# Mutational analysis of an antibody Fv against a lytic transglycosylase domain

The target was a lytic transglycosylase domain-containing protein from Acidithiobacillaceae.

Target sequence: MIPLPVCETAAAIYYHEPVIILRAIAKVEGGWRGARVQDANGTADHGLMQINSVWRPVLHREGWRMHSVQWHDCASTFVGAWILRQELNQAHNFWLGVAWYQSRNPVYGVPFAHKVYRAAQEITDGSKR

Starting Fv, numbered sequentially along each chain: VH: EVQLVESGGGLVQPGRSLKLSCLASGSTISGYIMKWIRQAPGKGLEWVASISGNGGSTYYADTVKGRFTISRDNARNTLYLQMTSLRSEDTALYYCAADNTKRSRFNKEFWGPGTVVTVSS VL: EIVLTQSPTTMAASPGEKVTLNCLASSSVFYITWYQQKSGASPKLWIYGTSNLASGVPNRFSGSGSGTSYSLAISSMEAEDVATYYCLHYSEKGYWTFGAGTKLELK

Here is the predicted structure of the unmutated complex.
């Protein structure tokens, strides 16, 4: 079993993302191993990184199964990092891309990005201790 | 698909009150952000008010703050706008709109056809 | 808060012409949303996140911009594009701000 911090670092390096942002996203999303949380639009969010079922067809083409994302923290972390890369590339603005990790509806995405920013600061400040 | 239909508009005198309703069908609106947008004759769009999916947060344009109250009844699948102290400037077509949910990869909105409010002596 | 100034107020274009509509924000914003409203109809979400077309929007439409200056462009005007176009900004404080709109007419 690979420790979660090792998976986070590896995913951050592979997708060219700040590791602190991946940790902050996980903290703000509040997911857990095995999580499945229903959304109002008939989709569901899975696992540690709260990966939405809308990604299922794309993930299958990329060699991932939603069951792995739901039940294995390292798979959830890598897929979450991959999703963030897709949104960063399409948004053409870092914090808009972070917002889009959760929602392209700004009523949800904008507050999410602010929470991620604050969580990243808290994690950074805690590590200085 | 969510379908929205507004009702309750009409002709009222300044200073009076009116309550608009917006009935949703095709799906529950529980969890959707709902809003009222108005458009005066020949004018542009103006946001009036919005309400969170559970009703816990409400937001108002400065032009209506203190006079209008947005509310929802998720069990009846209905959004409301209680308007008081109406002014001639409130004359408009009032639209009800629902925003897509939290995890949408497509930013999709649903709009009703609107209900006309005319404030005139 | 943020004021959105759209220009021109009215524009006429012949079929096949390139059209550019502008939206100027009073201070820097990260993105702009665009709505299309045809006469007698409810507004439709048209472009979100500055440059992403909503479902069903023809590829001849595009959005661009950054900071305070944003635009909606049509590469080749068609009769069905006759409408009023509004830009919109959503603030983190929960406020929605519309521009006054640009009315696009067929010449």
């Amino acid at each position: 079993m690979i420790p979660l911090p090792v998976c986070e670092t590896a995913a951050a390096i592979y997708y060219h993302e700040p590791v602190i942002i991946l940790r902050a996203i996980a903290k703000v999303e509040g997911g857990w191993r095995g999580a499945r949380v229903q959304d109002a639009n008939g989709t569901a969010d899975h696992g540690l990184m709260q990966i939405n079922s809308v990604w299922r067809p794309v993930l299958h083409r990329e060699g991932w199964r939603m069951h792995s994302v739901q039940w294995h923290d390292c798979a959830s972390t890598f897929v979450g990092a991959w999703i963030l890369r897709q949104e960063l590339n399409q948004a053409h603005n870092f914090w808009l891309g972070v917002a889009w990790y959760q929602s392209r509806n700004p009523v949800y995405g904008v507050p999410f990005a602010h929470k991620v920013y604050r969580a990243a600061q808290e994690i950074t400040d805690g590590s200085k201790r | 698909e969510v379908q929205l239909v507004e009702s309750g508009g009409g002709l009222v005198q300044p200073g009076r009150s009116l309550k608009l309703s917006c009935l949703a069908s095709g799906s529950t609106i529980s969890g959707y952000i709902m809003k009222w947008i108005r458009q005066a004759p020949g004018k542009g769009l103006e946001w009036v008010a919005s309400i969170s999916g559970n009703g816990g947060s409400t937001y108002y344009a400065d032009t209506v703050k203190g006079r209008f109250t947005i509310s929802r009844d998720n069990a009846r699948n209905t959004l409301y706008l209680q308007m008081t102290s109406l002014r001639s400037e409130d004359t408009a077509l009032y639209y009800c709109a629902a925003d897509n949910t939290k995890r949408s990869r497509f930013n999709k909105e649903f709009w009703g056809p609107g209900t006309v409010v005319t404030v005139s002596s | 808060e943020i004021v959105l100034t759209q220009s021109p107020t009215t524009m006429a274009a012949s079929p096949g012409e390139k059209v550019t509509l502008n939206c100027l924000a009073s201070s820097s914003v990260f993105y702009i949303t665009w709505y299309q409203q045809k006469s007698g109809a409810s507004p439709k979400l048209w472009i979100y996140g500055t440059s992403n077309l909503a479902s069903g929007v023809p590829n001849r439409f595009s959005g661009s911009g950054s900071g305070t200056s944003y635009s909606l462009a049509i590469s080749s005007m068609e009769a069905e594009d006759v409408a009023t176009y509004y830009c919109l900004h959503y603030s983190e404080k929960g406020y929605w701000t519309f521009g006054a709109g640009t009315k696009l007419e067929l010449k």

All structures and binding effects were computed in silico, not measured.

## 1. Light position 52

Mutating N to T at light position 52 (CDR-L2) was predicted to render the binder more potent than the starting design. The asparagine had rested against target W100, which the threonine only grazed. Meanwhile, heavy N107 gained packing against target R104, and light F30 against target L96, so the benefit may have come from the interface resettling. This variant became the current lead.

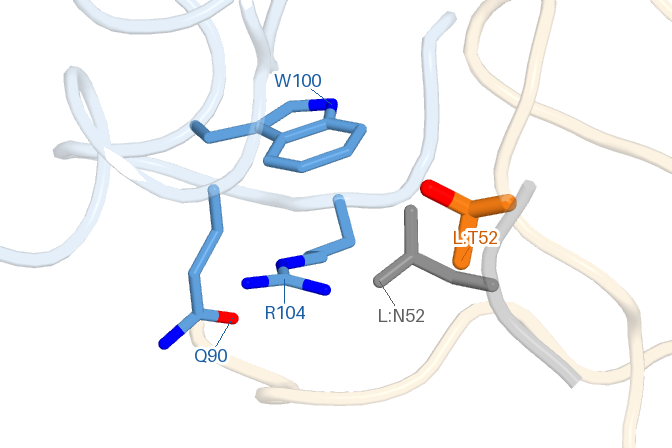
Light N52T with target Q90, W100 and R104, showing the old side chain in gray, the new in orange and the target in blue. In every panel, a dashed line is a polar contact in that particular model; a bond that most other predictions lack is treated as absent in the text.

## 2. Light positions 30 and 31

For F to S at light position 30 with Y to F at light position 31 (both CDR-L1), predicted affinity showed little departure from the current lead, which was retained. The serine gave up contact with target W95 and L96, just reaching N93. Light F31 preserved the tyrosine's contacts with target L96, P106 and V110, suggesting that the ring mattered more than its hydroxyl.

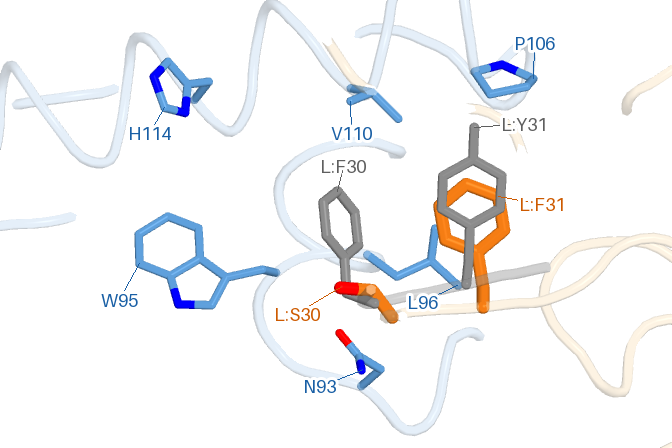
Light Y31F and F30S with target N93, W95, L96, P106, V110 and H114.

## 3. Heavy positions 99 and 105, light position 48

Together, D to T at heavy position 99, R to K at heavy position 105 (both CDR-H3) and Y to F at light framework position 48 made for a far worse predicted binder. Previously, heavy D99 had grazed target N105 and V107, heavy R105 had lain against target V54 and W55, and light Y48 against target W100 and R104. The variant could not be placed reliably and was discarded, with no single mutation identifiable as the cause.

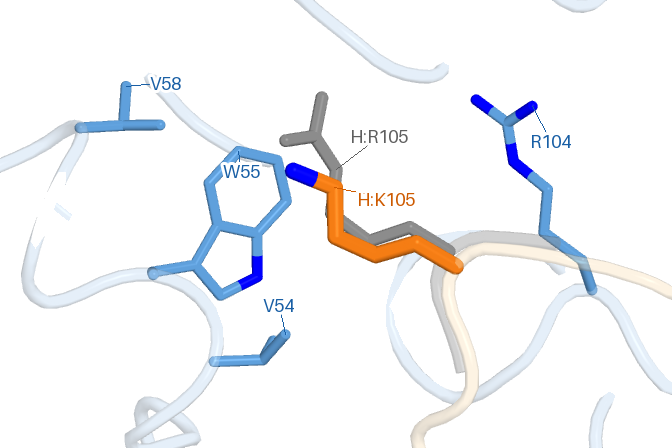
Heavy R105K with target V54, W55, V58 and R104.

## 4. Light position 31

Following mutation of Y to R at light position 31, predicted binding was sharply reduced. The tyrosine had covered target L96, P106 and V110, whereas the arginine variant had no dependable binding mode. A flexible, charged side chain probably suited this nonpolar patch poorly, and the tyrosine was kept.

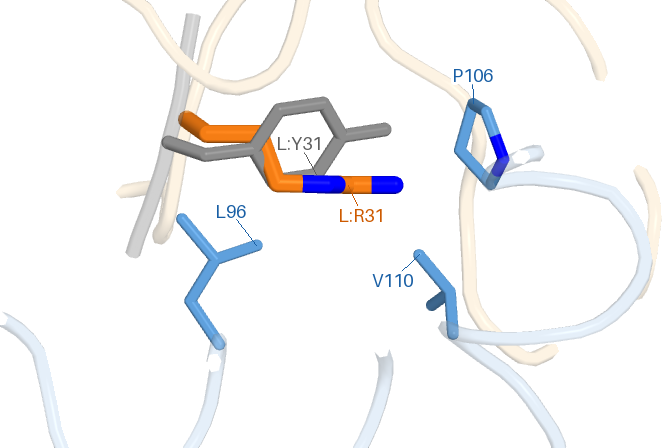
Light Y31R with target L96, P106 and V110.

## 5. Light positions 52 and 90

Combining T to M at light position 52 with Y to Q at light position 90 (CDR-L3) was predicted to render the binder far less potent. Light T52 had only brushed target W100, but light Y90 had sat against P106, V107 and V110 of a target helix. Polar glutamine may have matched that surface badly, although the uncertain pose and paired mutations prevented attribution. Neither was kept.

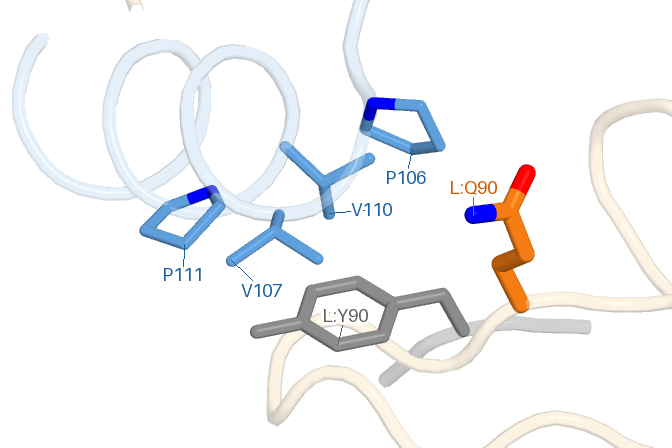
Light Y90Q with target P106, V107, V110 and P111.

## 6. Heavy position 107, light position 90

With N to T at heavy position 107 (CDR-H3) and Y to V at light position 90, predicted affinity stayed near that of the current lead, which remained in place. Heavy T107 hydrogen-bonded to the backbone of target R104, a residue the asparagine had packed against. Light V90 retained only target P106. Heavy G31 also lost a backbone hydrogen bond to target Y108, while light Y48 and W96 lost packing against target R104 and V107, respectively. The threonine's bond may have offset these losses.

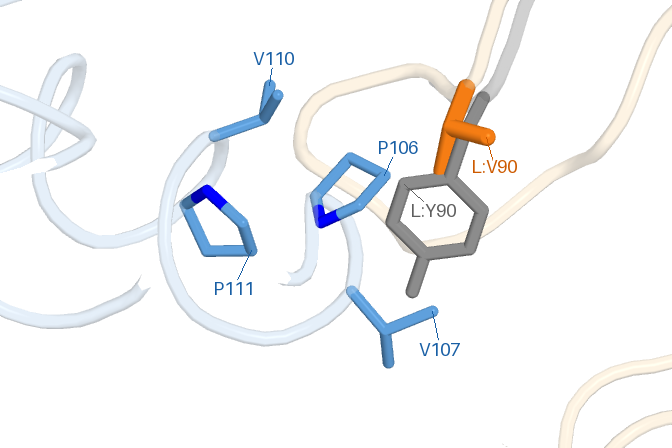
Light Y90V with target P106, V107, V110 and P111.

## 7. Light positions 31 and 91

Changing Y to W at light position 31 and S to T at light position 91 (CDR-L3) made for a worse predicted binder. The tryptophan kept target L96 and V110 but lost P106, and light F30 came away from target L96. Light position 91 grazed target V110 with either residue. The larger ring may have fitted less well, although its effect was not isolated, and the pair was dropped.

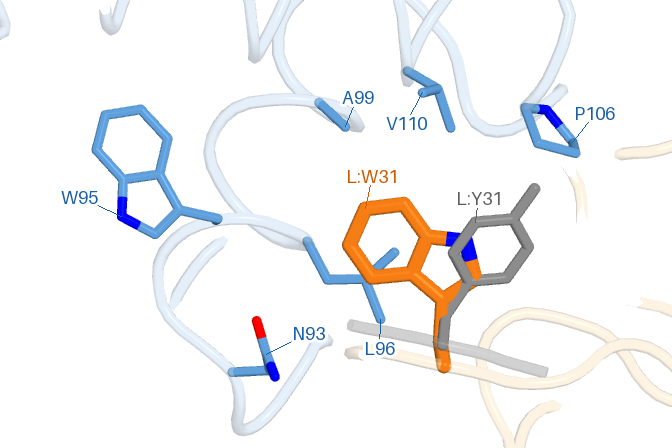
Light Y31W with target N93, W95, L96, A99, P106 and V110.

## 8. Light position 90

After mutation of Y to M at light position 90, modelled binding was greatly reduced, and the current lead stood. Of the tyrosine's three target partners, methionine kept only P106, and light W96 lost target V107. Hydrophobicity alone thus appeared insufficient. Valine had incurred these same losses without a clear penalty, albeit alongside heavy T107, so the contacts did not fully explain the decline.

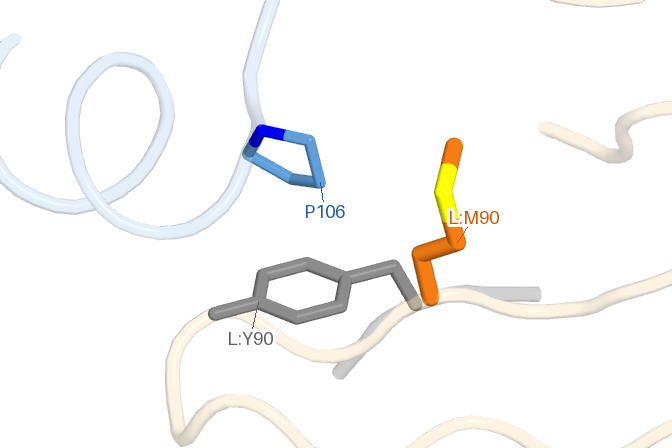
Light Y90M with target P106, the old binder being laid onto the new pose.

## 9. Light positions 30 and 90

Pairing F to S at light position 30 with Y to R at light position 90 was predicted to leave the binder much less potent. No credible pose preserved the phenylalanine's site on target W95 and L96 or the tyrosine's on target P106, V107 and V110. Since the serine had been tolerated in variant 2, a charge against nonpolar residues was the likelier cause. Both mutations were set aside.

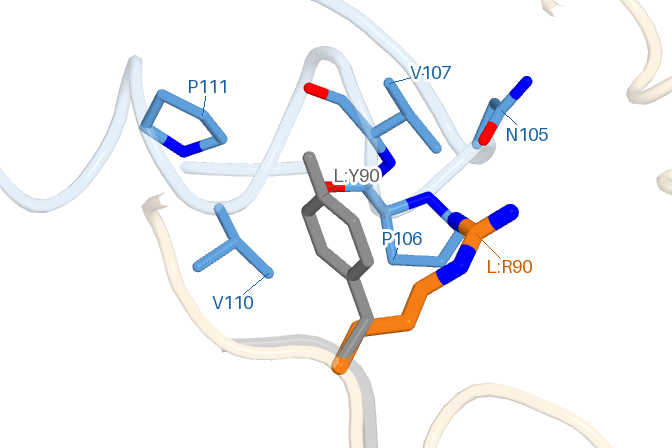
Light Y90R, laid onto the earlier design's pose, with target N105, P106, V107, V110 and P111.

## 10. Light position 90

For Y to D at light position 90, predicted affinity declined steeply from the current lead, which was kept. The complex could not be modelled with confidence. Aspartate is short and costly to strip of water, and the tyrosine's partners, target P106, V107 and V110, presumably offered no compensation.

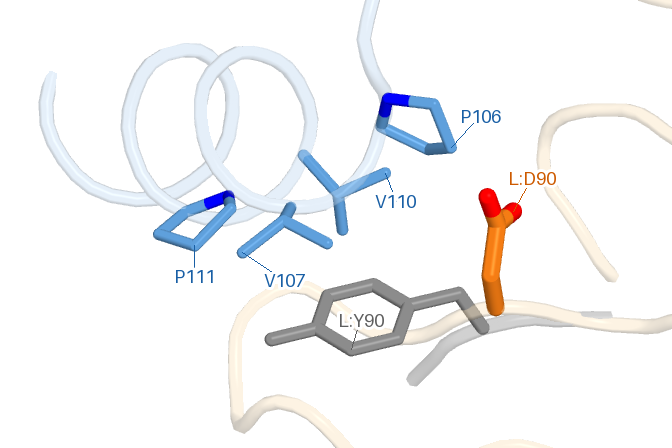
Light Y90D, laid onto the earlier design's pose, with target P106, V107, V110 and P111.

## 11. Heavy position 102

Mutating K to R at heavy position 102 (CDR-H3) made for an essentially unchanged predicted binder. Arginine maintained the lysine's packing against target Q102 and Y108 and added salt bridges to target E29, D39 and D45. These perhaps added little because heavy R103 had engaged that acidic cluster from the outset. The lysine was retained.

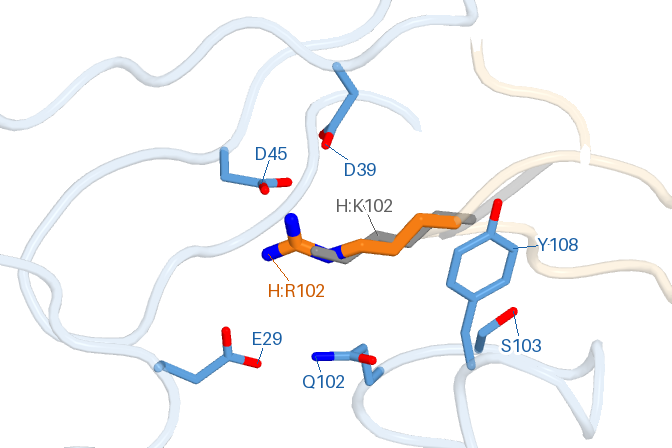
Heavy K102R with target E29, D39, D45, Q102, S103 and Y108.

## 12. Heavy position 107, light position 54

Following N to F at heavy position 107 and A to E at light position 54 (CDR-L2), predicted binding was enhanced. The asparagine had packed only against target R104, whereas the ring extended across R104, N105 and P106. Light W96 also gained target P106. Neither residue at light position 54 made lasting contact, so broader packing was a plausible, though unisolated, explanation. This variant became the current lead.

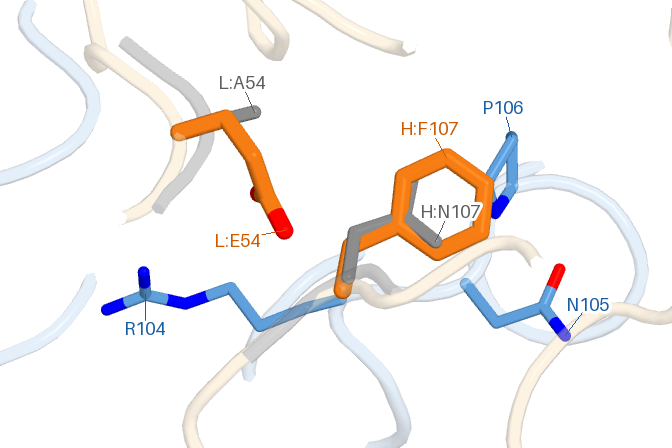
Heavy N107F and light A54E with target R104, N105 and P106.

## 13. Heavy position 106

Mutating F to V at heavy position 106 (CDR-H3) was predicted to leave the binder about equally potent. Both residues merely skimmed target R104, suggesting a peripheral role. The current lead kept its phenylalanine.

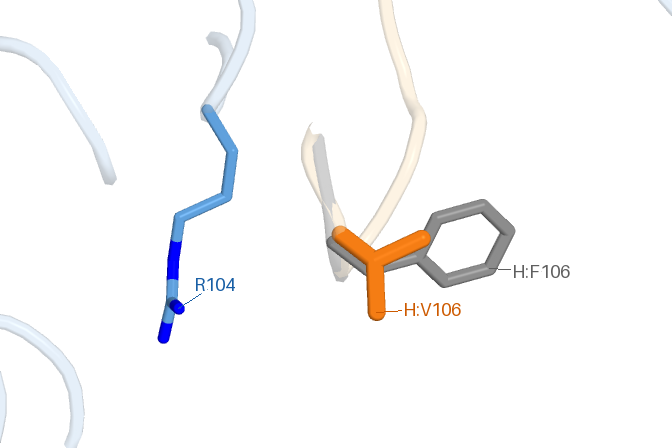
Heavy F106V with target R104.

## 14. Heavy positions 33 and 99, light position 96

With I to Y at heavy position 33 (CDR-H1), D to L at heavy position 99 and W to F at light position 96 (CDR-L3), predicted affinity improved. The leucine packed against target N105 and V107, which the aspartate had scarcely reached. Heavy Y33 and light F96 both kept target V107 but relinquished Y108 and P106, respectively. Hydrogen bonds from heavy T101 to target N41 and from light Y48 to target R104 disappeared. A more nonpolar enclosure of V107 may have outweighed these losses, although no mutation was tested alone. All three entered the current lead.

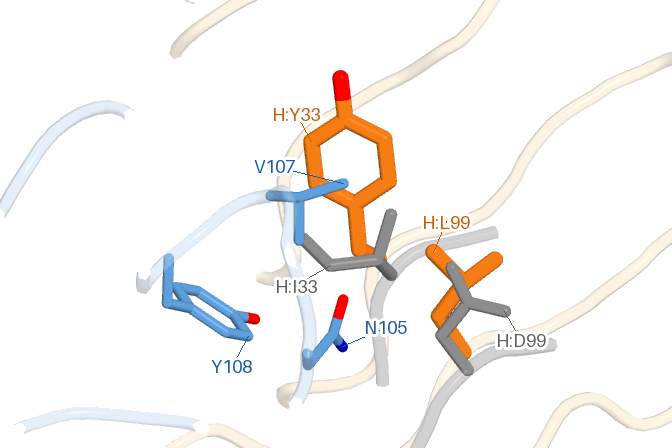
Heavy I33Y and D99L with target N105, V107 and Y108.

## 15. Heavy positions 105 and 107, light position 52

Together, R to D at heavy position 105, F to E at heavy position 107 and T to L at light position 52 made for a much worse predicted binder, and none was adopted. The aspartate abandoned target V54 and W55, only grazing R104. The glutamate still touched target R104, N105 and P106, and the leucine drew closer to target W100.

The two hydrogen bonds lost in variant 14 returned, and light E92 gained one to target H114. However, heavy K102 lost its backbone bond to target S103, while heavy L99 and light F30 lost target N105 and W95, respectively. The added polar contacts apparently could not replace the lost packing.

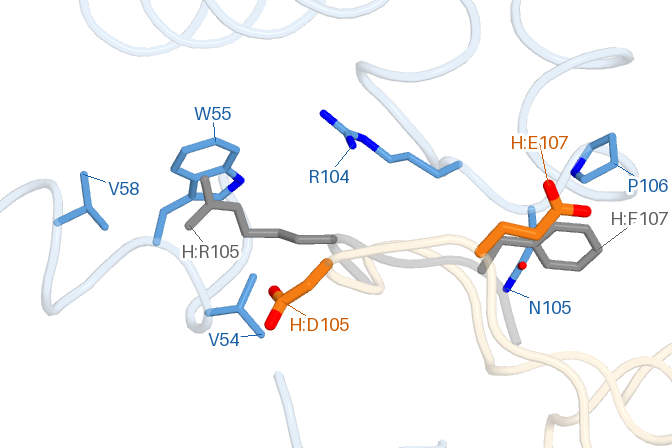
Heavy F107E and R105D with target V54, W55, V58, R104, N105 and P106.

## 16. Light position 49

Following mutation of G to K at light position 49 (CDR-L2), predicted binding was severely reduced, and the glycine was kept. It had lightly touched target L96 and W100, whereas the lysine variant yielded no trustworthy pose. A long, charged side chain may have lacked room beside these hydrophobic residues.

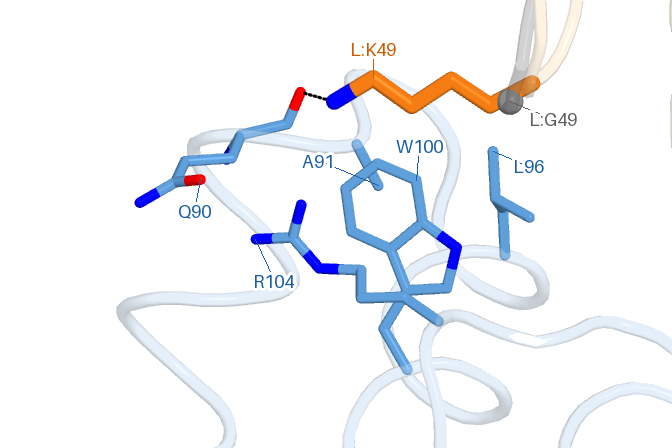
Light G49K with target Q90, A91, L96, W100 and R104.

## Final design and preferences of the target

Variant 14 was the best overall, with a confidently modelled interface and far better predicted binding than the start. It carried heavy Y33, L99 and F107 and light T52, E54 and F96.

Final sequence: VH: EVQLVESGGGLVQPGRSLKLSCLASGSTISGYYMKWIRQAPGKGLEWVASISGNGGSTYYADTVKGRFTISRDNARNTLYLQMTSLRSEDTALYYCAALNTKRSRFFKEFWGPGTVVTVSS VL: EIVLTQSPTTMAASPGEKVTLNCLASSSVFYITWYQQKSGASPKLWIYGTSTLESGVPNRFSGSGSGTSYSLAISSMEAEDVATYYCLHYSEKGYFTFGAGTKLELK

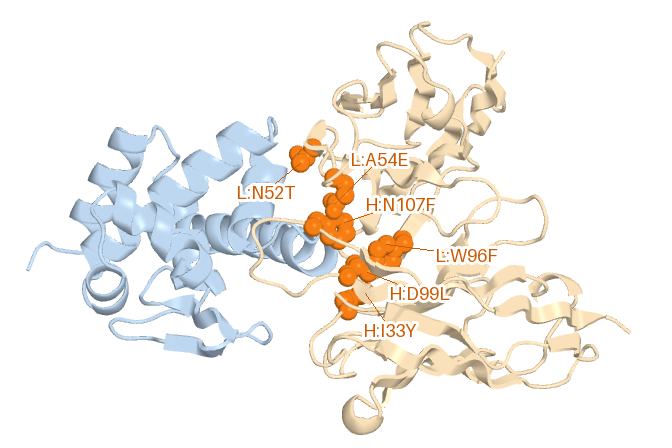
The final complex, with the target in pale blue, the binder in pale orange and side chains differing from the start as orange spheres.

The predictions favored nonpolar coverage of target L96, P106, V107 and V110. At light position 31, this meant tyrosine or phenylalanine. At light position 90, tyrosine was the safest choice, with valine tolerated alongside heavy T107. Heavy Y33, heavy L99 and light F96 were favored as a group around target V107, and heavy F107, introduced with light E54, spanned target R104 to P106.

The favored design also kept heavy R105 against target V54 and W55, light Y48 against target W100 and R104, and backbone hydrogen bonds from heavy N100 and K102 to target N105 and S103. Heavy R103 supplied positive charge to target E29 and D45, and further salt bridges there brought no clear predicted gain.

The predictions argued against arginine at light position 31, lysine in place of light G49, and methionine or charged residues at light position 90. They also disfavored the combination that placed acidic residues at heavy positions 105 and 107.